An antibody Fv against a Nitrospina GYD domain protein

The starting design is an antibody Fv that sits across the end of a helix, the following loop and the neighbouring strands of a GYD domain-containing protein from Nitrospina sp. Every structure here is computed, and every change in binding is a model's judgement of the interface, never a measurement.

Target: MAKYHILGKFTDQGIKNVKETVKRSERFEEMAKGKGVEITEIMWLLGEHDVFCIAEAENDQTVTALLLQAGSLGFLTTSTSRAFTRDEMEDIVKQMN

Starting design: VH: QVQLVQSGAELKKPGSSVKVSCKASGYTSTRLILNWVKQAPGQGLEWIGRIKLSNGETHYNQDFKDKATLTVDKSTNTAYMELSSLRSEDTAVYYCARSFAASLIDWGQGTLVTVSS VL: DIQMTQSPSTLSASVGDRVTITCKASENINNHLSWYQQKPGKAPKLLIYGASNLKTGVPSRFSGSGSGTDFTLTISSLQPDDFATYYCGQFYTDVLTFGQGTKVEVK

Predicted complex (target, then binder):
């Protein structure tokens, strides 16, 4: 399973309706499970970004489908990175040279 | 990849108890959730319950609430299922299986428990 | 608890046949349904999650469809390796439930 680091910013619609943000996150987790994505962390942030989550899935296509579907609702824009664990990074570093 | 290795087959007398183990390896997430599933000979799959390895939090099928007890040893990353007051209808293969995204994605090899006089 | 009803219970088929197995939930489960294959003496194996998504490594001849209460597993052209028992399982509620199983056997 691959891990993903996801940062979100509220759109104008998202911040206007921010009282619903926790309920929206619960619906997002339900949607994720149905697409084969496990959300392991969700937090709200003070700063440039408003929401943070960690996702686990078989591949990039699976996560992309989730994020496009969720993003089409118009409450968040997202920035996503493929994340590597300590053990994965140790193996990657061994492949240098 | 998570691998689930279960304890070996058990032959038990009616009225006794048995404790089946399921050791998880290759996964360090605090969100590891293991399920137990019963399959009696020639029968289908019946969910017993689940346990979160990190804190021992459980949910049970009502039908197994008085039969099965789920526990965890967090230091060994091992889940346990104890079956009490064994009867012949408890004869089955018992599987542990990992929850992932509305599915049971990894399965142990199964543990045969036979209850016979 | 949500009852899962599979049909048929047993299906006789030949290599090359199109095989269809149905699973009906007693209540709406959205798409939180998975399909499993089991061969004698082996643990079940996940084939399909979220009603329609193939697990990595599962042959493309397997497909799933449905949402709500009615779900279908299809094998487009049955292969010798596909003779097995198939189960659906719902994970929408806190109490997981399975269909009774469908045995696919040689005609």
């Amino acid at each position: 399973m691959a891990k993903y680091h996801i940062l979100g910013k509220f759109t104008d619609q998202g911040i206007k309706n921010v009282k619903e943000t926790v309920k929206r996150s619960e619906r997002f987790e339900e949607m994720a499970k149905g697409k084969g994505v496990e959300i392991t962390e969700i937090m709200w942030l003070l700063g440039e970004h408003d929401v943070f989550c960690i996702a686990e899935a078989e591949n990039d296509q699976t996560v992309t489908a989730l994020l496009l579907q969720a993003g089409s609702l118009g409450f968040l824009t997202t920035s996503t990175s493929r994340a590597f664990t300590r053990d994965e990074m140790e193996d990657i570093v061994k492949q240098m040279n | 990849q998570v691998q689930l290795v279960q304890s070996g087959a058990e032959l038990k007398k009616p009225g006794s108890s048995v404790k089946v183990s399921c050791k998880a390896s290759g996964y360090t997430s605090t969100r590891l959730i293991l399920n137990w599933v019963k399959q009696a000979p020639g029968q289908g799959l019946e969910w017993i319950g689940r346990i979160k390895l990190s804190n021992g939090e459980t949910h049970y099928n009502q039908d197994f609430k008085d039969k099965a007890t789920l526990t965890v040893d967090k230091s060994t990353n091992t889940a346990y299922m104890e079956l009490s007051s064994l009867r012949s209808e408890d004869t089955a293969v018992y599987y542990c299986a990992r929850s992932f995204a509305a599915s049971l994605i990894d399965w142990g090899q199964g543990t045969l428990v036979t209850v016979s006089s | 608890d949500i009852q899962m009803t599979q049909s048929p219970s047993t299906l006789s088929a030949s290599v090359g046949d199109r095989v269809t197995i149905t699973c009906k939930a007693s209540e709406n489960i959205n798409n939180h349904l998975s399909w499993y294959q089991q061969k004698p003496g082996k643990a079940p194996k996940l084939l399909i999650y979220g009603a329609s998504n193939l697990k990595t490594g599962v042959p493309s001849r397997f497909s799933g469809s449905g949402s709500g209460t009615d779900f279908t597993l299809t094998i487009s052209s049955l292969q010798p390796d596909d003779f097995a028992t198939y189960y659906c399982g719902q994970f929408y509620t806190d109490v997981l439930t399975f269909g009774q199983g469908t045995k696919v056997e040689v005609k």

Binder residues are marked HC (heavy chain) or LC (light chain) and numbered sequentially along each chain. In CDR-H3, HC Phe100 lies against target Met1, Glu38 and Glu56, while HC Ala101 meets Lys33 and Gly36 and hydrogen-bonds through its backbone to Glu38. HC Arg31 rests on target Thr40. LC Asn30, Asn31 and His32 hydrogen-bond to the target helix at Glu30 and Gly34, LC Tyr49 covers Gly36, and LC Thr56 hydrogen-bonds to Glu58. Each step modifies the incumbent, the best design so far, and is kept only if predicted to improve on it.

Following HC F100N + LC N30D + N31Y + Y92R, predicted binding is reduced. The variant has no reliable placement on the target. HC Phe100 gives up its ring, and LC Asp30 puts an acid where asparagine hydrogen-bonded to target Glu30. Either could hurt, but neither is isolated.

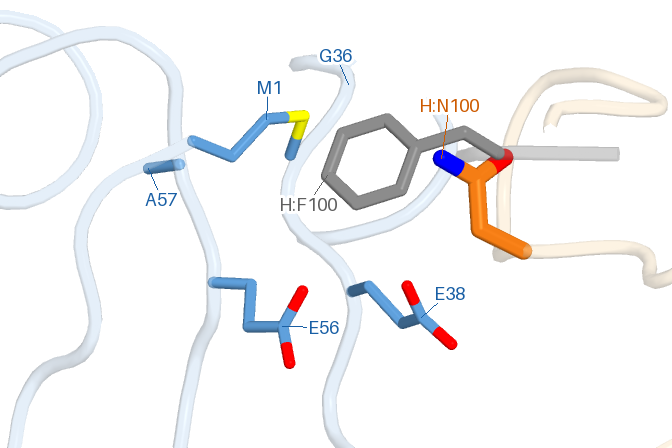
HC F100N with target Met1, Glu38 and Glu56, showing the old side chain in gray, the new in orange and target residues in blue. These views use one predicted model apiece and draw its polar contacts as dashes; the description keeps to bonds found in a majority of the models.

HC A101L makes predicted binding weaker. The model can no longer settle on a pose. Alanine fits against target Lys33 and Gly36 with its backbone bonded to Glu38, and at such close range there is probably no room for leucine.

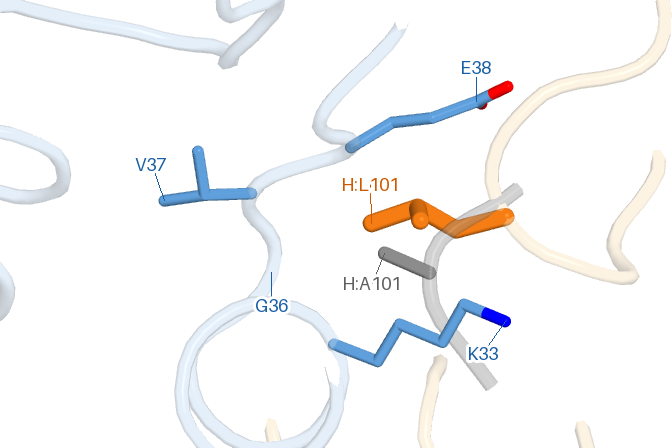
HC A101L with target Lys33, Gly36 and Glu38.

The HC T30P + L53I + I105M + LC N53L combination boosts predicted affinity and becomes the incumbent. LC Leu53 lies against target Lys35, which asparagine only grazed, plausibly using the hydrocarbon part of the lysine. HC Met105 keeps the contact with target Met1, HC Pro30 brushes Glu41, and HC Ile53 makes no lasting contact. The credit cannot be divided.

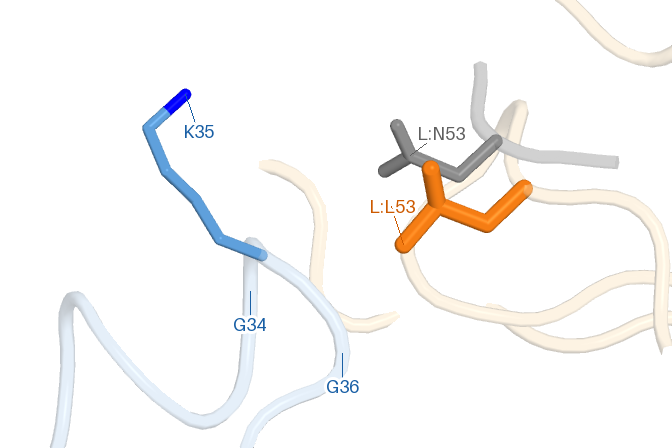
LC N53L with target Gly34, Lys35 and Gly36.

For predicted binding, LC G50R is strongly detrimental. This CDR-L2 glycine skims target Gly34, and with arginine the docking becomes uncertain. A long cationic side chain probably fits poorly at a helix end bearing Lys33 and Lys35.

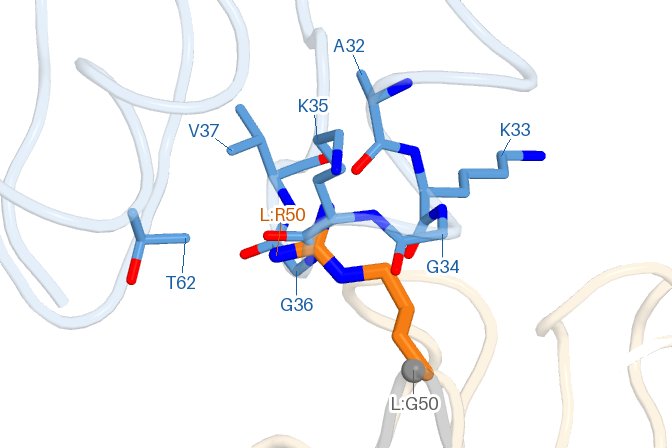
LC G50R, overlaid on the earlier pose, with target Lys33, Gly34 and Lys35.

Introduced together, HC S29A + P30F + F100Y + LC G50H leave predicted affinity badly compromised. No convincing pose emerges. LC Gly50 again acquires bulk near target Gly34, and HC Phe100 gains a hydroxyl in its packed site, so there are competing explanations.

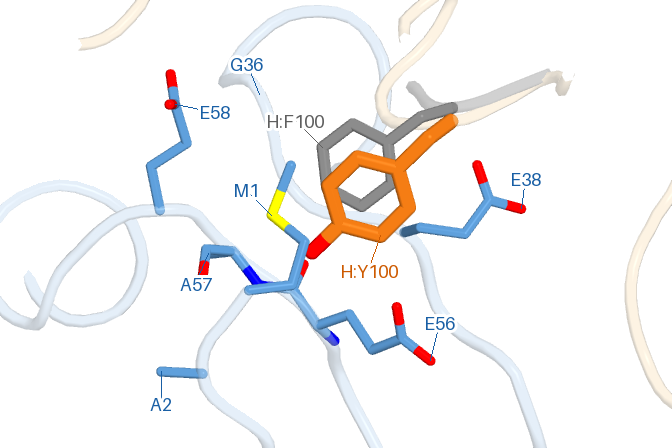
HC F100Y, overlaid on the earlier pose, with target Met1, Glu38 and Glu56.

The HC S29Y + S103T + LC N31D + Y92N change sharply decreases predicted affinity. The complex is left undefined. LC Asn31 was hydrogen-bonded to the target Gly34 backbone, and aspartate cannot donate to a carbonyl. The bond that LC Tyr92 makes to target Glu30 in the incumbent is also at risk.

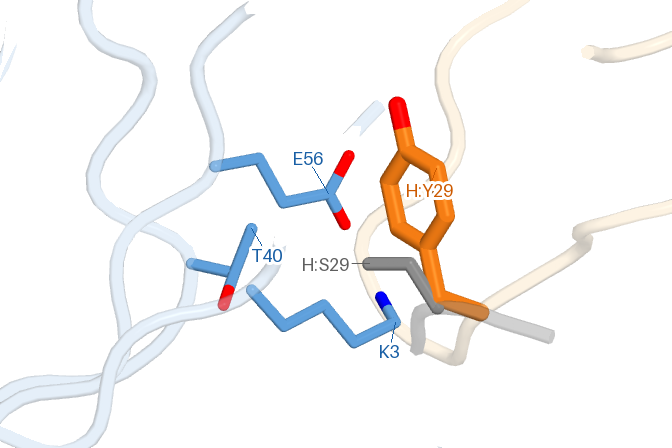
HC S29Y, overlaid on the earlier pose, with target Lys3, Thr40 and Glu56.

Following HC R31V + LC Y49R + L54I + T56N, predicted binding is greatly reduced. No pose is dependable. Valine cannot reproduce a side-chain hydrogen bond from HC Arg31 to the target Thr40 backbone, and the LC substitutions all involve residues touching target Glu58.

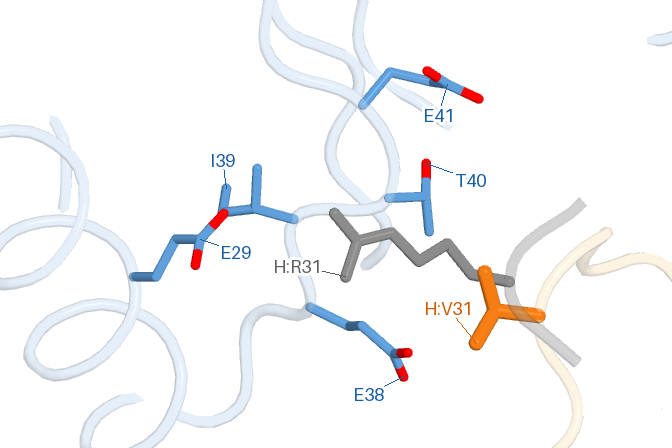
HC R31V with target Glu38, Ile39 and Thr40.

LC Y49R alone makes predicted binding much weaker. In the incumbent this framework tyrosine lies over target Gly36 and Glu58 and hydrogen-bonds to the latter. Arginine might seem a good partner for glutamate, yet the pose is lost, suggesting that the ring's fit matters more than opposite charge.

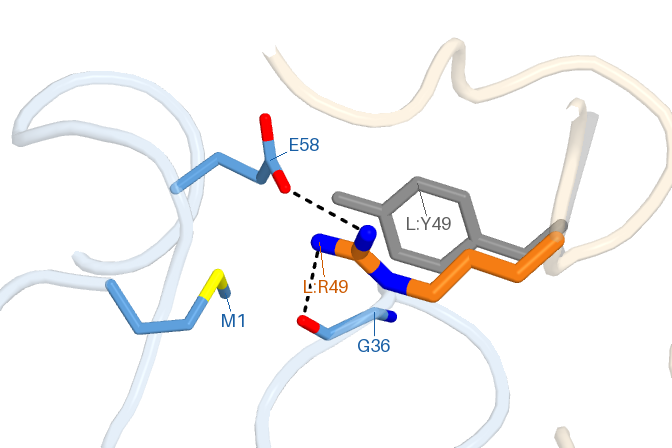
LC Y49R with target Gly36 and Glu58.

The HC F100L + A102L + LC Y49V + L54F combination severely compromises predicted affinity. The Fv finds no clear seat. It stays hydrophobic at HC 100 and LC 49 but loses the rings that flank the target's Gly36 loop, while HC Leu102 adds bulk near Lys33.

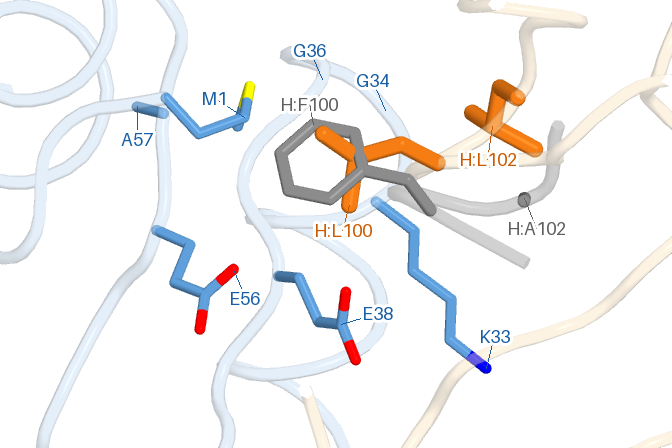
HC F100L + A102L with target Met1, Lys33, Glu38 and Glu56.

For predicted binding, LC Y49F + K55I is highly detrimental. The ring survives, but a trustworthy pose does not. Phenylalanine lacks the hydroxyl for bonding to target Glu58, and isoleucine removes a positive charge beside that same acid; either loss could be responsible.

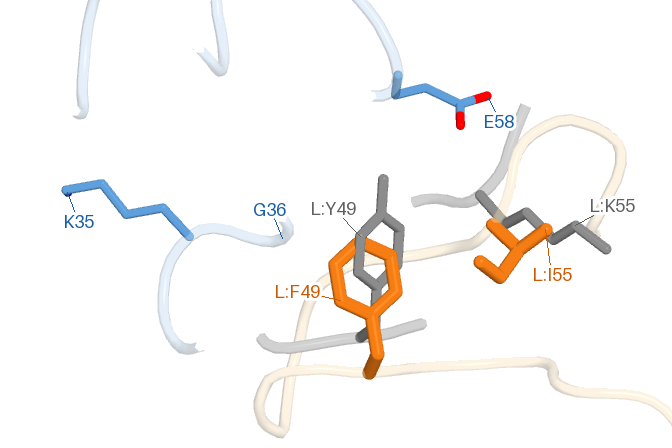
LC Y49F + K55I with target Gly36 and Glu58.

Introduced into the binder, HC T28R + R31S + R98G + LC L53P give a far poorer predicted affinity. Placement is again uncertain. Arginines disappear from beside target Thr40 and Glu56, and proline replaces the leucine on Lys35. Glycine and proline could also reshape their loops.

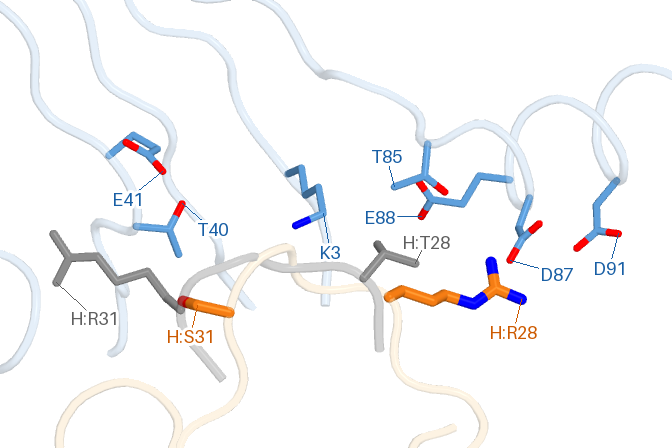
HC R31S + T28R with target Lys3, Thr40 and Glu41.

The HC R31K + M105A + LC L53N + F91L change markedly decreases predicted affinity. The model offers no firm pose. HC 31 keeps its charge, but the side chains resting on target Met1 and Lys35 are shortened or made polar. LC Phe91 had no steady target contact, so any effect there is probably indirect.

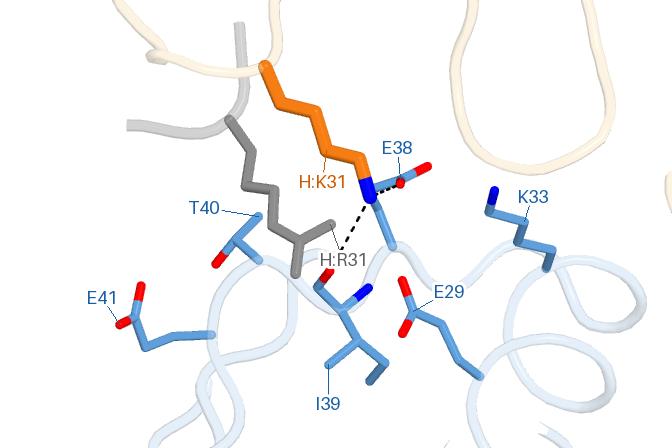
HC R31K with target Lys33, Glu38 and Thr40.

Following LC N31L, predicted binding is greatly reduced. Asparagine both touches target Gly34 and hydrogen-bonds to its backbone, whereas leucine yields no secure pose. The two are similar in size, which points to the amide as the important feature.

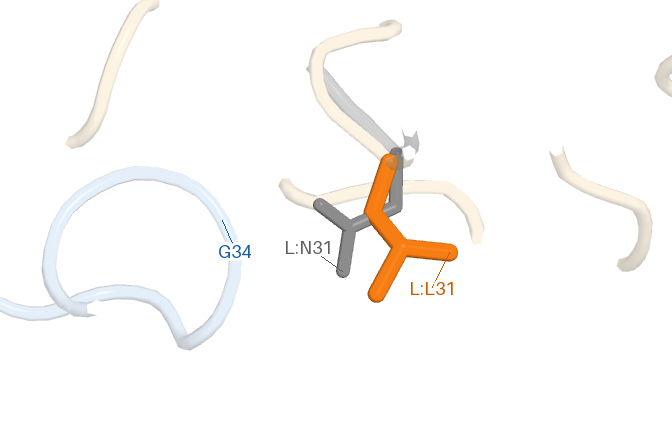
LC N31L, overlaid on the earlier pose, with target Gly34.

LC Y49G makes predicted binding weaker. Glycine keeps none of the tyrosine's contacts with target Gly36 and Glu58. The penalty is smaller than with arginine, so an empty space may be easier to tolerate here than an ill-fitting side chain.

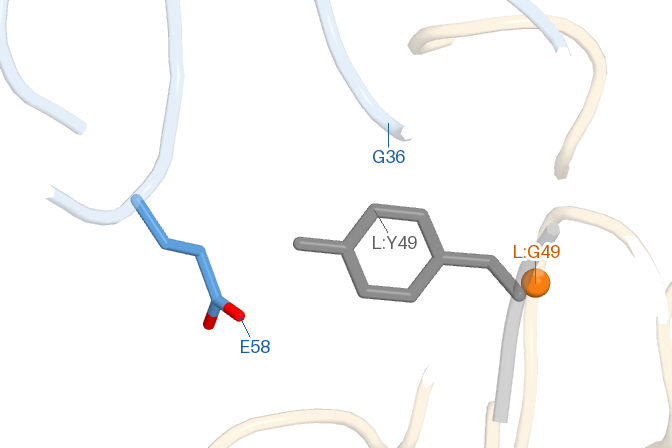
LC Y49G with target Gly36 and Glu58.

The HC P30R + F100N pair heavily compromises predicted affinity. The docking becomes unreliable. HC Pro30 only skimmed target Glu41, so losing the phenylalanine against Met1, Glu38 and Glu56 is the likelier cause, though an altered CDR-H1 shape cannot be excluded.

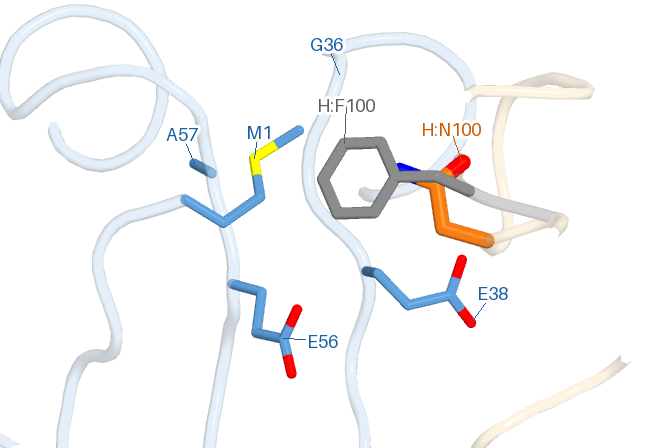
HC F100N, overlaid on the earlier pose, with target Met1, Glu38 and Glu56.

For predicted binding, HC R31K on its own is beneficial, and it joins the incumbent. Arginine bonded to the target Thr40 backbone. Lysine still rests on Thr40, but bonds to the Ile39 backbone and lies along Glu38, forming a salt bridge that plausibly explains the gain. The earlier loss with this substitution therefore probably came from its companions.

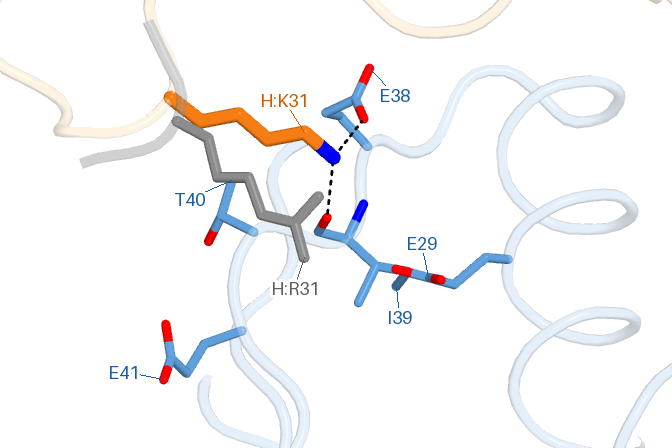
HC R31K with target Glu38, Ile39 and Thr40.

Introduced together, HC A102S + LC T56N improve predicted affinity, and both are carried forward. LC Asn56 keeps the backbone hydrogen bond to target Glu58 and trades threonine's side-chain bond for packing. HC Ser102 lightly touches target Gly34 as well as Lys33, and LC His32 now settles against Lys33. A closer fit to the helix may contribute, but neither substitution is tested alone.

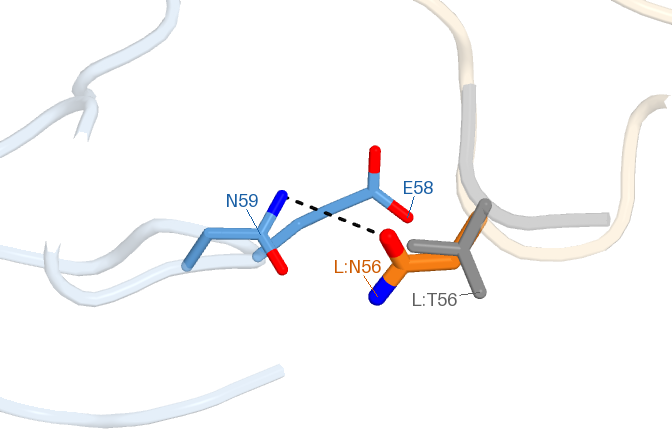
LC T56N with target Glu58 and Asn59.

The HC S102T change decreases predicted affinity. Threonine presses more firmly on target Lys33, and HC Phe100 gains contact with Gly36, but LC His32 loses its packing on Lys33 and Gly34. The extra methyl seems to win local contact at the light chain's expense.

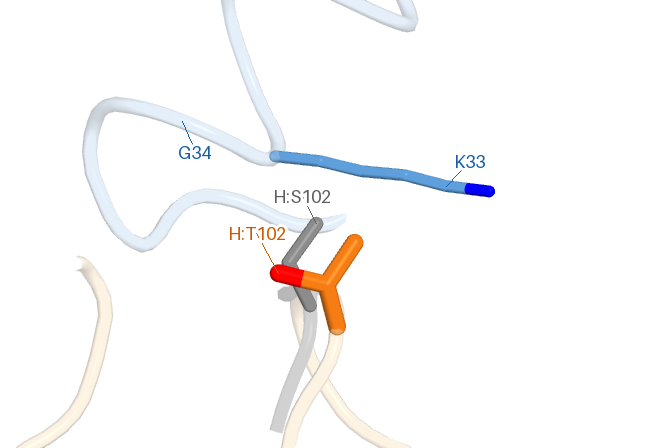
HC S102T with target Lys33 and Gly34.

The best design overall carries HC T30P + R31K + L53I + A102S + I105M + LC N53L + T56N. It is predicted to bind far better than the start, although confidence in its interface is only moderate.

Final design: VH: QVQLVQSGAELKKPGSSVKVSCKASGYTSPKLILNWVKQAPGQGLEWIGRIKISNGETHYNQDFKDKATLTVDKSTNTAYMELSSLRSEDTAVYYCARSFASSLMDWGQGTLVTVSS VL: DIQMTQSPSTLSASVGDRVTITCKASENINNHLSWYQQKPGKAPKLLIYGASLLKNGVPSRFSGSGSGTDFTLTISSLQPDDFATYYCGQFYTDVLTFGQGTKVEVK

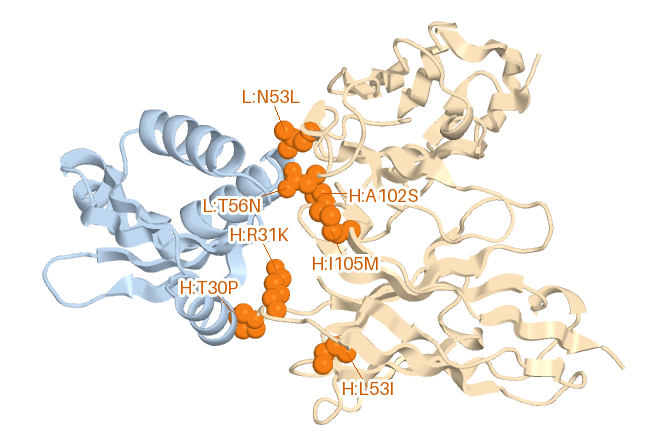
The final complex, with the target pale blue, the binder pale orange and side chains that differ from the start as orange spheres.

The predictions favor a close fit around the target's Lys33 to Glu38 segment. That means alanine at HC 101, glycine at LC 50 and serine over threonine at HC 102, with LC His32 against the helix and the LC Asn31 amide bonded to the Gly34 backbone. On either side they favor aromatic rings: tyrosine at LC 49 for target Gly36 and Glu58, and phenylalanine at HC 100 for Met1, Glu38 and Glu56, although the latter is only ever changed in company.

At the target's strands, the predictions favor lysine at HC 31, pairing with Glu38 despite lying near the like-charged Lys33; HC Ser29 also hydrogen-bonds to target Glu56 in the final model. Leucine at LC 53 on target Lys35 and asparagine at LC 56 on Glu58 belong to favorable combinations, without individual proof. The changes to avoid are added bulk against the helix end, a hydrophobe in place of the amide that bonds to it, and swapping a well-seated ring for a charge simply because an acid lies nearby.